Mutating a minibinder against pre-mRNA-splicing factor ISY1 homolog

Target, ISY1 homolog from Bilateria: MPHSQERRPFLASECNELPKAEKWRRQIISEISKKVAQIQNAGLGEFKIRDLNDEINKLLREKGHWEVRIKELGGPDYRVRI

Starting binder: PWFREEGLKLLDVLVNMPKRVYPGVDPKEFQRVVDEARERIKNAKSEEEAIEALVDFLEDVRKLYEEMLNQ

Co-folded model of the target and the binder:
Amino acid sequence: MPHSQERRPFLASECNELPKAEKWRRQIISEISKKVAQIQNAGLGEFKIRDLNDEINKLLREKGHWEVRIKELGGPDYRVRI
Amino acid sequence: PWFREEGLKLLDVLVNMPKRVYPGVDPKEFQRVVDEARERIKNAKSEEEAIEALVDFLEDVRKLYEEMLNQ
């Protein structure tokens, strides 16, 4: 039986719990890694590569929104690595 | 560990198609981002860390591309 927490909110602003926001960020990372693995397939045409890249960029933008929310909730600032 | 080798193979795939994904990005800046990602994957202690390094690489290259487009 699915919990309400199993579905990632459309808007990161709807999440008010840091551990849940971190979970959603990791879910997006997993989704991106799956699409990257599809790029490894030999024989992809230029249009398929561009389509996968567009999908990845949409996920990266969403990941950015979750990272802002995580900082708002008192979590780490994932934009700073150095 | 298997996740380090797989991560490095994925990175090589993404590095070897710059004209298809990253046209016009400054080669010096691109290499800096690649080198950073390679080191993080080499030093990853888990599959999760290696995957995160790959995702950060993609984000960093996208930012370089966007900066190029704004110039």

All structures and changes in binding were computed, not measured.

Mutant 1. M17S+V21T altered the binder's first helix, where Met17 lay against target Ile39 and Ile49, and Val21 against target Asn53. Predicted effect on binding: essentially none, so the starting design remained the baseline. Neither polar replacement kept a steady contact, and binder Arg20 lost its salt bridge to target Glu46. The contacts did not explain why these losses were tolerated.

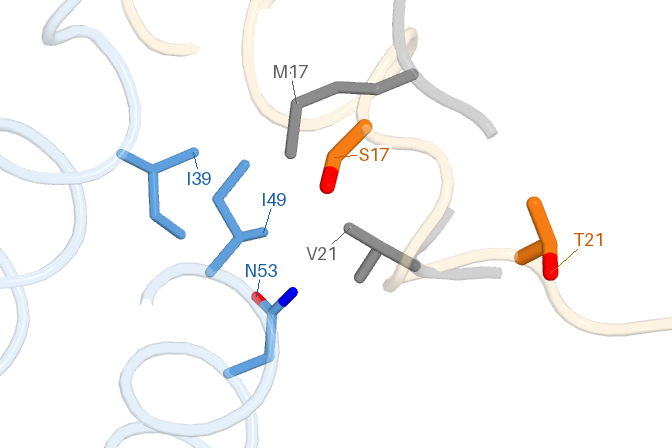
M17S+V21T near target Ile39, Ile49 and Asn53, with old side chains in gray, new ones in orange and target residues in blue. Each close-up shows one of several predicted models, with close polar atoms joined by dashes; the text goes by what most predictions agree on, which may be fewer bonds.

Mutant 2. L10K+L58V replaced Leu10, which rested on target Gln40, and Leu58 in the third helix, which grazed target Ile32, Val36, Ile56 and Leu60. With these in the baseline, predicted binding improved, and both were carried forward. Lys10 kept the packing on Gln40 and added a backbone hydrogen bond to it, while Val58 settled against Val36. Binder Arg20 lost its salt bridge to target Glu46. The added hydrogen bond may have helped, but neither mutation was tested alone here.

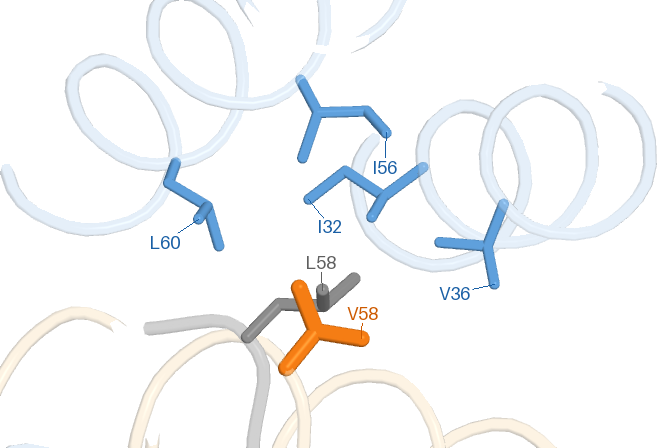
L58V with target Ile32, Val36, Ile56 and Leu60.

Mutant 3. K10S+E52K removed Lys10, the partner of target Gln40, and Glu52, which formed a salt bridge with target Arg25 and leaned on target Ile29. Predicted affinity fell sharply, and the pair was dropped. No reliable binding pose emerged. Lysine facing Arg25 would turn attraction into repulsion, though the shorter serine could also have contributed.

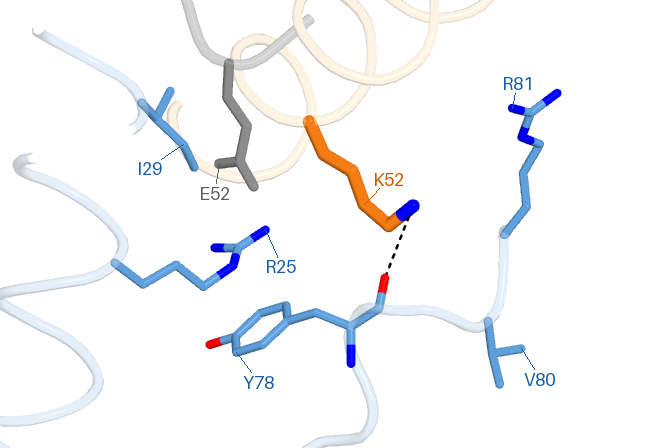
E52K with target Arg25, Ile29, Tyr78, Val80 and Arg81.

Mutant 4. E59K+D60Q changed neighboring acids on the third helix. Glu59 lay on target Leu60 and paired with target Lys63, close to the like-charged Glu67, while binder Asp60 paired with target Arg81. The mutant was predicted to perform far worse than the baseline and was discarded. Its placement on the target was uncertain, probably because two salt bridges were removed and a positive charge was brought toward Lys63.

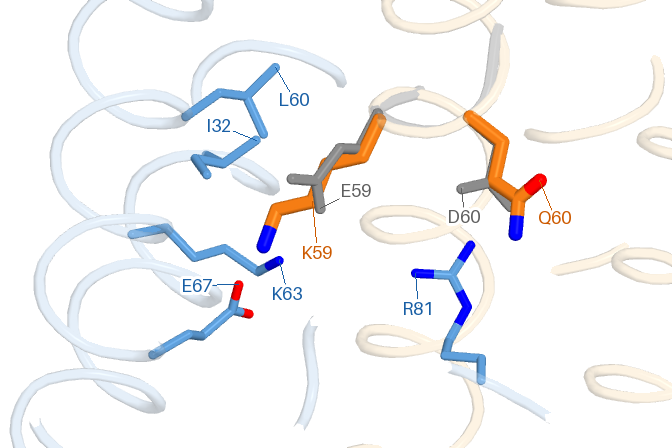
E59K+D60Q laid onto the earlier design's pose, with target Ile32, Leu60, Lys63, Glu67 and Arg81.

Mutant 5. Y22T+V55L replaced loop residue Tyr22, which brushed target Asn53 and Asn57, and Val55, which sat against target Ile29, Ile32 and Ser33. This mutant was predicted to bind much less tightly than the baseline and was not kept. The binder adopted a different pose, with Thr22 just reaching target Gln40 and Leu55 against target Ile29 and Lys63. The larger leucine may not have fitted the valine's site, or the loop may have needed its aromatic ring.

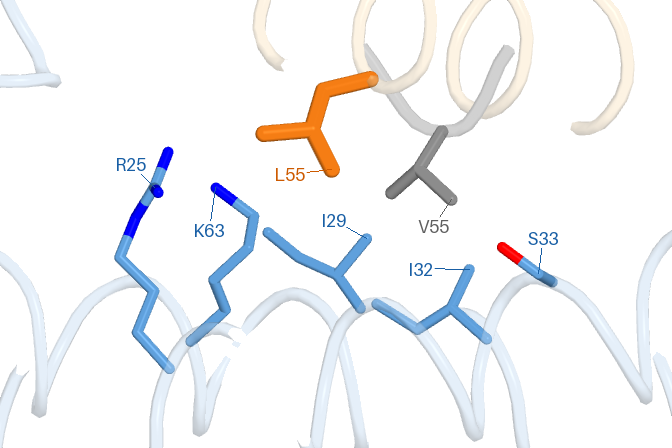
V55L with target Arg25, Ile29, Ile32, Ser33 and Lys63.

Mutant 6. E59R alone reversed the charge of Glu59, which touched target Leu60 and lay between target Lys63 and Glu67. Predicted effect on binding: strongly unfavorable, leaving the baseline unchanged. No dependable pose was found. Although arginine might have paired with Glu67, the salt bridge to Lys63 apparently mattered more. Charge reversal here could also have been enough to explain mutant 4.

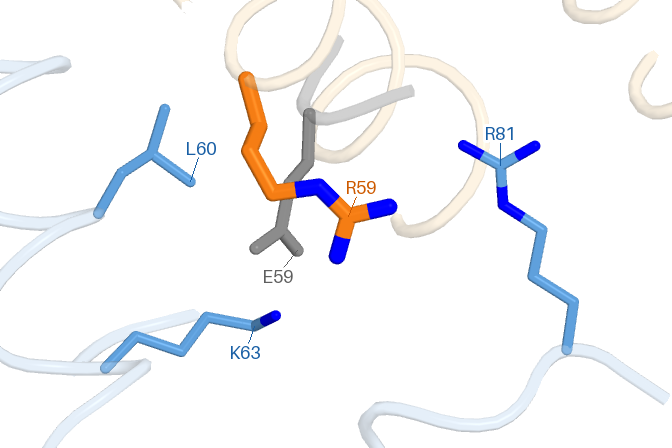
E59R with target Leu60, Lys63 and Arg81.

Mutant 7. P18A+R62Y replaced Pro18, which had no steady target contact, and Arg62, which hydrogen-bonded to target Asn53 and Asn57 and lay against Ile56 and Asn57. When the pair entered the baseline, predicted binding improved, and both were retained. Ala18 made no steady contact either. Tyr62 rested on Asn57 and hydrogen-bonded to target Arg61, and binder Tyr22 gained a hydrogen bond to Asn57. Tyrosine may have suited this patch by offering a ring and a hydroxyl without a positive charge near Arg61. Alanine could also have helped by easing the shape of the first helix.

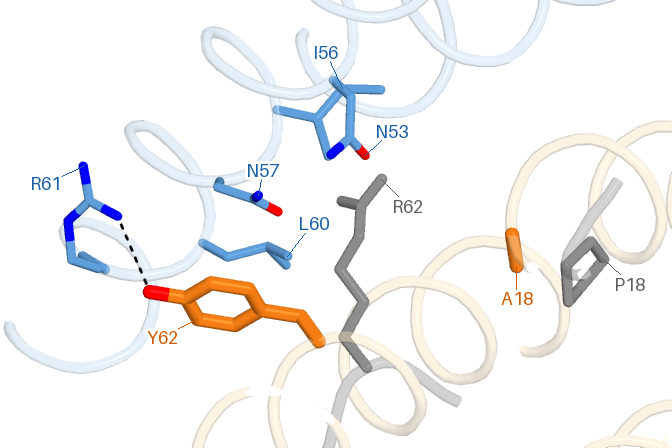
P18A+R62Y with target Asn53, Ile56, Asn57, Leu60 and Arg61.

Mutant 8. L14R+Y62Q exchanged Leu14, which sat on target Val36, and Tyr62, the partner of target Asn57 and Arg61. Predicted affinity fell, and the baseline stood. Arg14 still lay against Val36, but Gln62 only skimmed target Asn57 and Leu60 and made no bond to Arg61. Either a charge beside the hydrophobic valine or the lost tyrosine contacts could have been responsible.

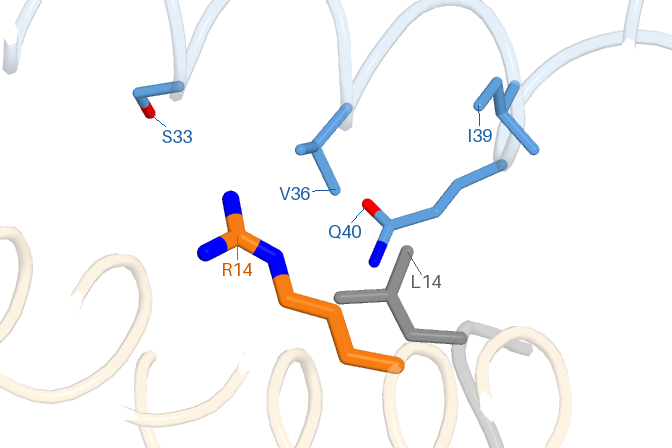
L14R with target Ser33, Val36, Ile39 and Gln40.

Mutant 9. K10S+E59D shortened Lys10, which packed and hydrogen-bonded at target Gln40, and Glu59, which met target Leu60 and Lys63. The mutant performed far worse than the baseline in the prediction and was set aside. Ser10 hydrogen-bonded to Gln40 but no longer packed on it. Asp59 stayed on Leu60 but lost the salt bridge to Lys63. Length seemed to matter at one or both sites, since aspartate kept the charge yet apparently could not reach its partner.

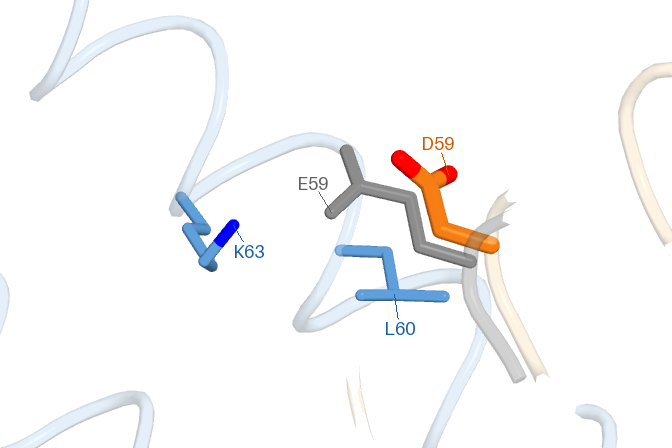
E59D with target Leu60 and Lys63.

Mutant 10. K10M put an uncharged chain of similar length in place of Lys10, again at target Gln40. It was predicted to bind about as tightly as the baseline, which kept its lysine. Met10 packed on Gln40 without the hydrogen bond. This suggested that neither the bond nor the charge was essential, provided a long side chain covered the site.

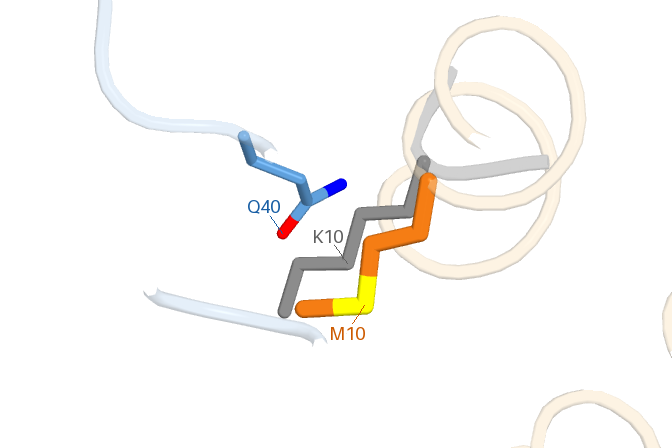
K10M with target Gln40.

Mutant 11. R20L+V21H replaced Arg20, which made a backbone hydrogen bond with target Arg50, and Val21, in light contact with target Ile49, Arg50 and Asn53. Predicted effect on binding: unfavorable, so neither was kept. Leu20 had no steady contact, whereas His21 packed against Ile49 and Arg50. The added packing may not have made up for losing the arginine, or the bulkier histidine may itself have fitted poorly.

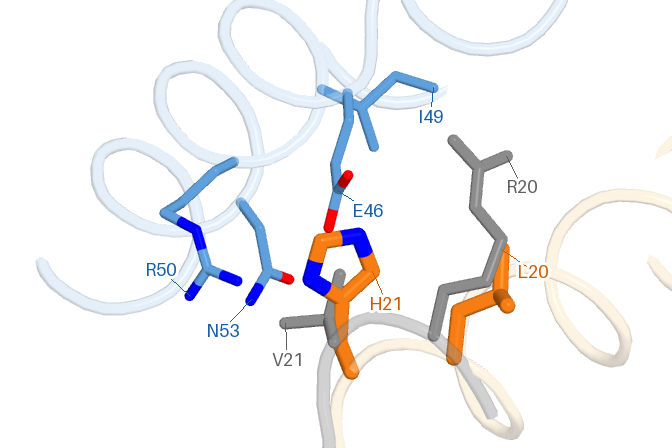
R20L+V21H with target Glu46, Ile49, Arg50 and Asn53.

Mutant 12. K10L+Y62Q restored the original leucine in place of Lys10 at target Gln40, and again removed Tyr62 from target Asn57 and Arg61. With both in the baseline, predicted binding held steady, and they were not adopted. Leu10 packed on target Val36 as well as Gln40, while Gln62 only grazed Asn57. Either the leucine's extra packing offset the loss of tyrosine, or Y62Q cost little and L14R explained most of the decline in mutant 8.

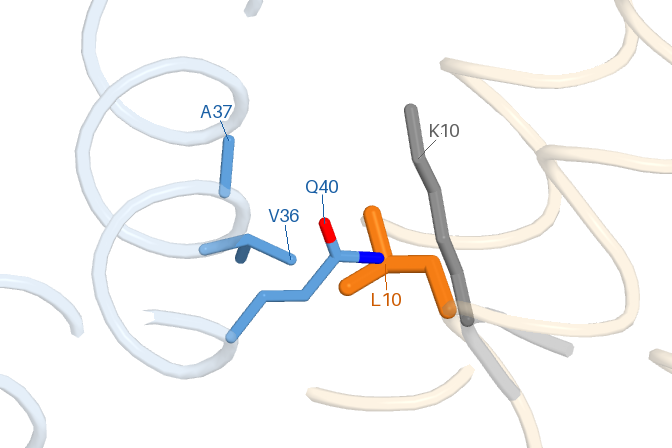
K10L with target Val36, Ala37 and Gln40.

Mutant 13. Y22R+V58S replaced Tyr22, by then hydrogen-bonded to target Asn53 and Asn57, and Val58, loosely touching target Val36, Ile56 and Leu60. Predicted affinity dropped steeply, and the baseline was retained. Arg22 kept only the bond to Asn57, and Ser58 made faint contact with Ile56 and Leu60. A small hydroxyl side chain probably suited this hydrophobic patch poorly, although its effect could not be separated from the loss of tyrosine.

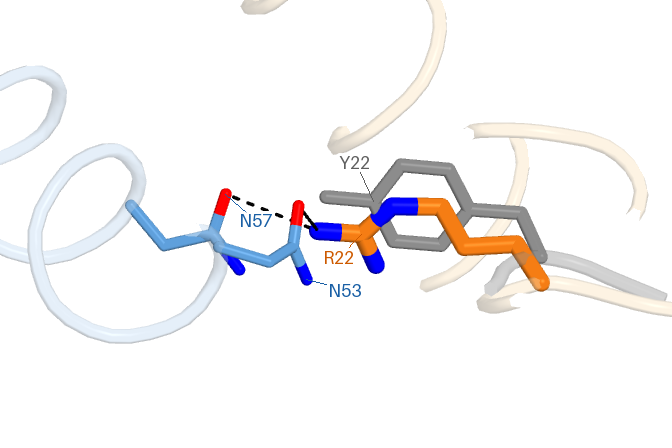
Y22R with target Asn53 and Asn57.

Mutant 14. L14M+Y62V changed Leu14 on target Val36 and Tyr62 at target Asn57 and Arg61. The mutant was predicted to perform worse than the baseline and went no further. Met14 preserved the Val36 contact, but Val62 scarcely reached target Asn57 and Leu60, and binder Tyr22 lost its hydrogen bond to Asn57. The weakened contacts around Asn57 offered one explanation. However, mutant 8 had also declined with Leu14 replaced, so a preference for leucine remained possible.

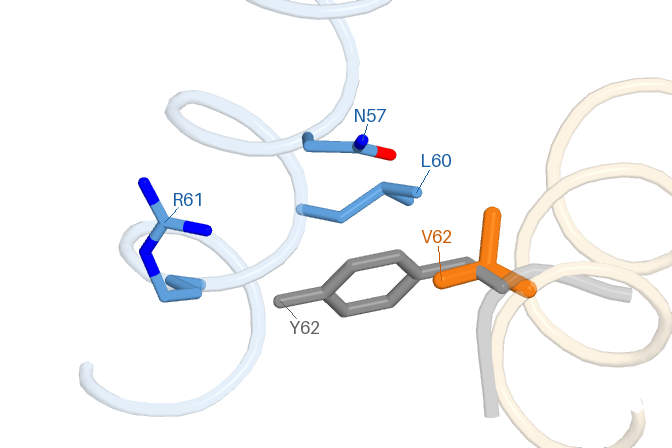
Y62V with target Asn57, Leu60 and Arg61.

Mutant 15. V58L returned the original leucine in place of Val58, which only brushed target Val36, Ile56 and Leu60. This mutant was predicted to bind much more tightly than the baseline and took its place. Leu58 packed on Ile56, while binder Lys10 gained contact with target Val36 and binder Glu52 with target Ile29. The longer side chain probably filled the hydrophobic patch better. Mutant 2 may therefore have improved despite its valine, or the preference may have shifted once Ala18 and Tyr62 were present.

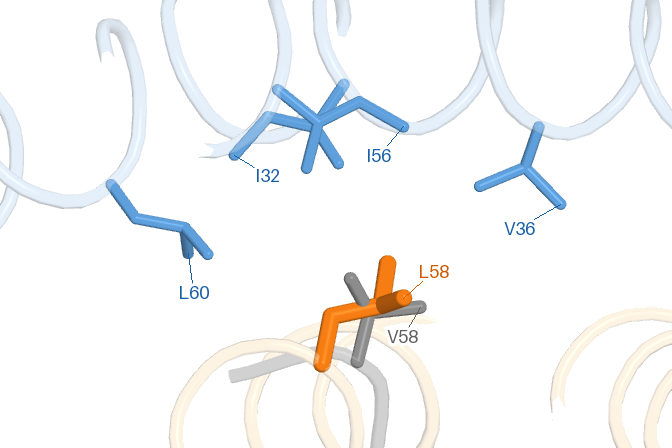
V58L with target Ile32, Val36, Ile56 and Leu60.

Mutant 16. I51A+L58F shrank Ile51, which lightly touched target Ile29 and Ser33, and enlarged Leu58, which sat on target Ile56. Predicted effect on binding: strongly unfavorable, and the baseline stayed. Ala51 had no steady contact, while Phe58 still lay on Ile56. Contacts shifted elsewhere: binder Lys10 lost target Val36 and its hydrogen bond to Gln40, and target Asn53 traded packing with binder Met17 for Val21 and Tyr22. The ring may have been too bulky, though trimming Ile51 could also have loosened the interface.

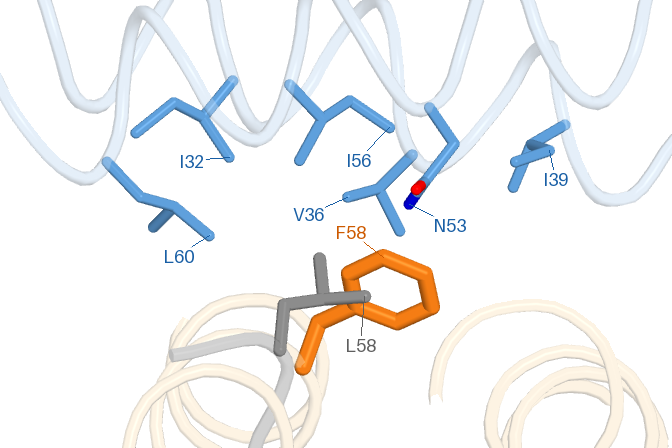
L58F with target Ile32, Val36, Ile39, Asn53, Ile56 and Leu60.

The best design was mutant 15, which differed from the start by L10K+P18A+R62Y. It was predicted to bind far better than the starting binder, with a confidently modelled interface.

Final binder: PWFREEGLKKLDVLVNMAKRVYPGVDPKEFQRVVDEARERIKNAKSEEEAIEALVDFLEDVYKLYEEMLNQ

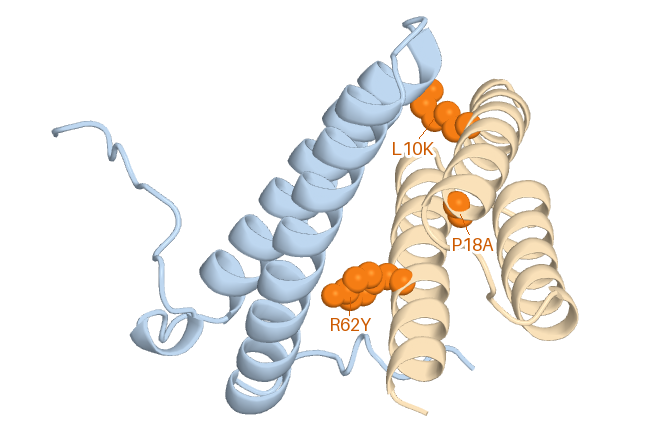
The whole final complex, with the target in pale blue, the binder in pale orange and the side chains that differ from the start as orange spheres.

Overall, the predictions favored medium-sized hydrophobic side chains against the target's nonpolar face. The clearest case was binder Leu58 on target Ile56, supported by binder Val55 on target Ile32 and binder Leu14 on target Val36. Binder position 10 appeared to need enough length to cover target Gln40, with lysine, methionine and leucine all tolerated.

They also favored acids opposite the target's basic residues, most clearly binder Glu59 at Lys63, along with binder Glu52 at Arg25 and binder Asp56 and Asp60 at Arg81. Near target Asn53, Asn57 and Arg61, the preferred design used tyrosines at binder positions 22 and 62, though the case for Tyr62 was less firm. Binder Arg20 held target Glu46 and Arg50.

The clearest thing to avoid was a positive charge at binder position 59. On the weaker evidence of paired mutations, the predictions also disfavored lysine at 52, aspartate at 59, serine at 10, leucine at 55, replacing Leu14 or Tyr22, and either a small polar or a bulky aromatic side chain at 58.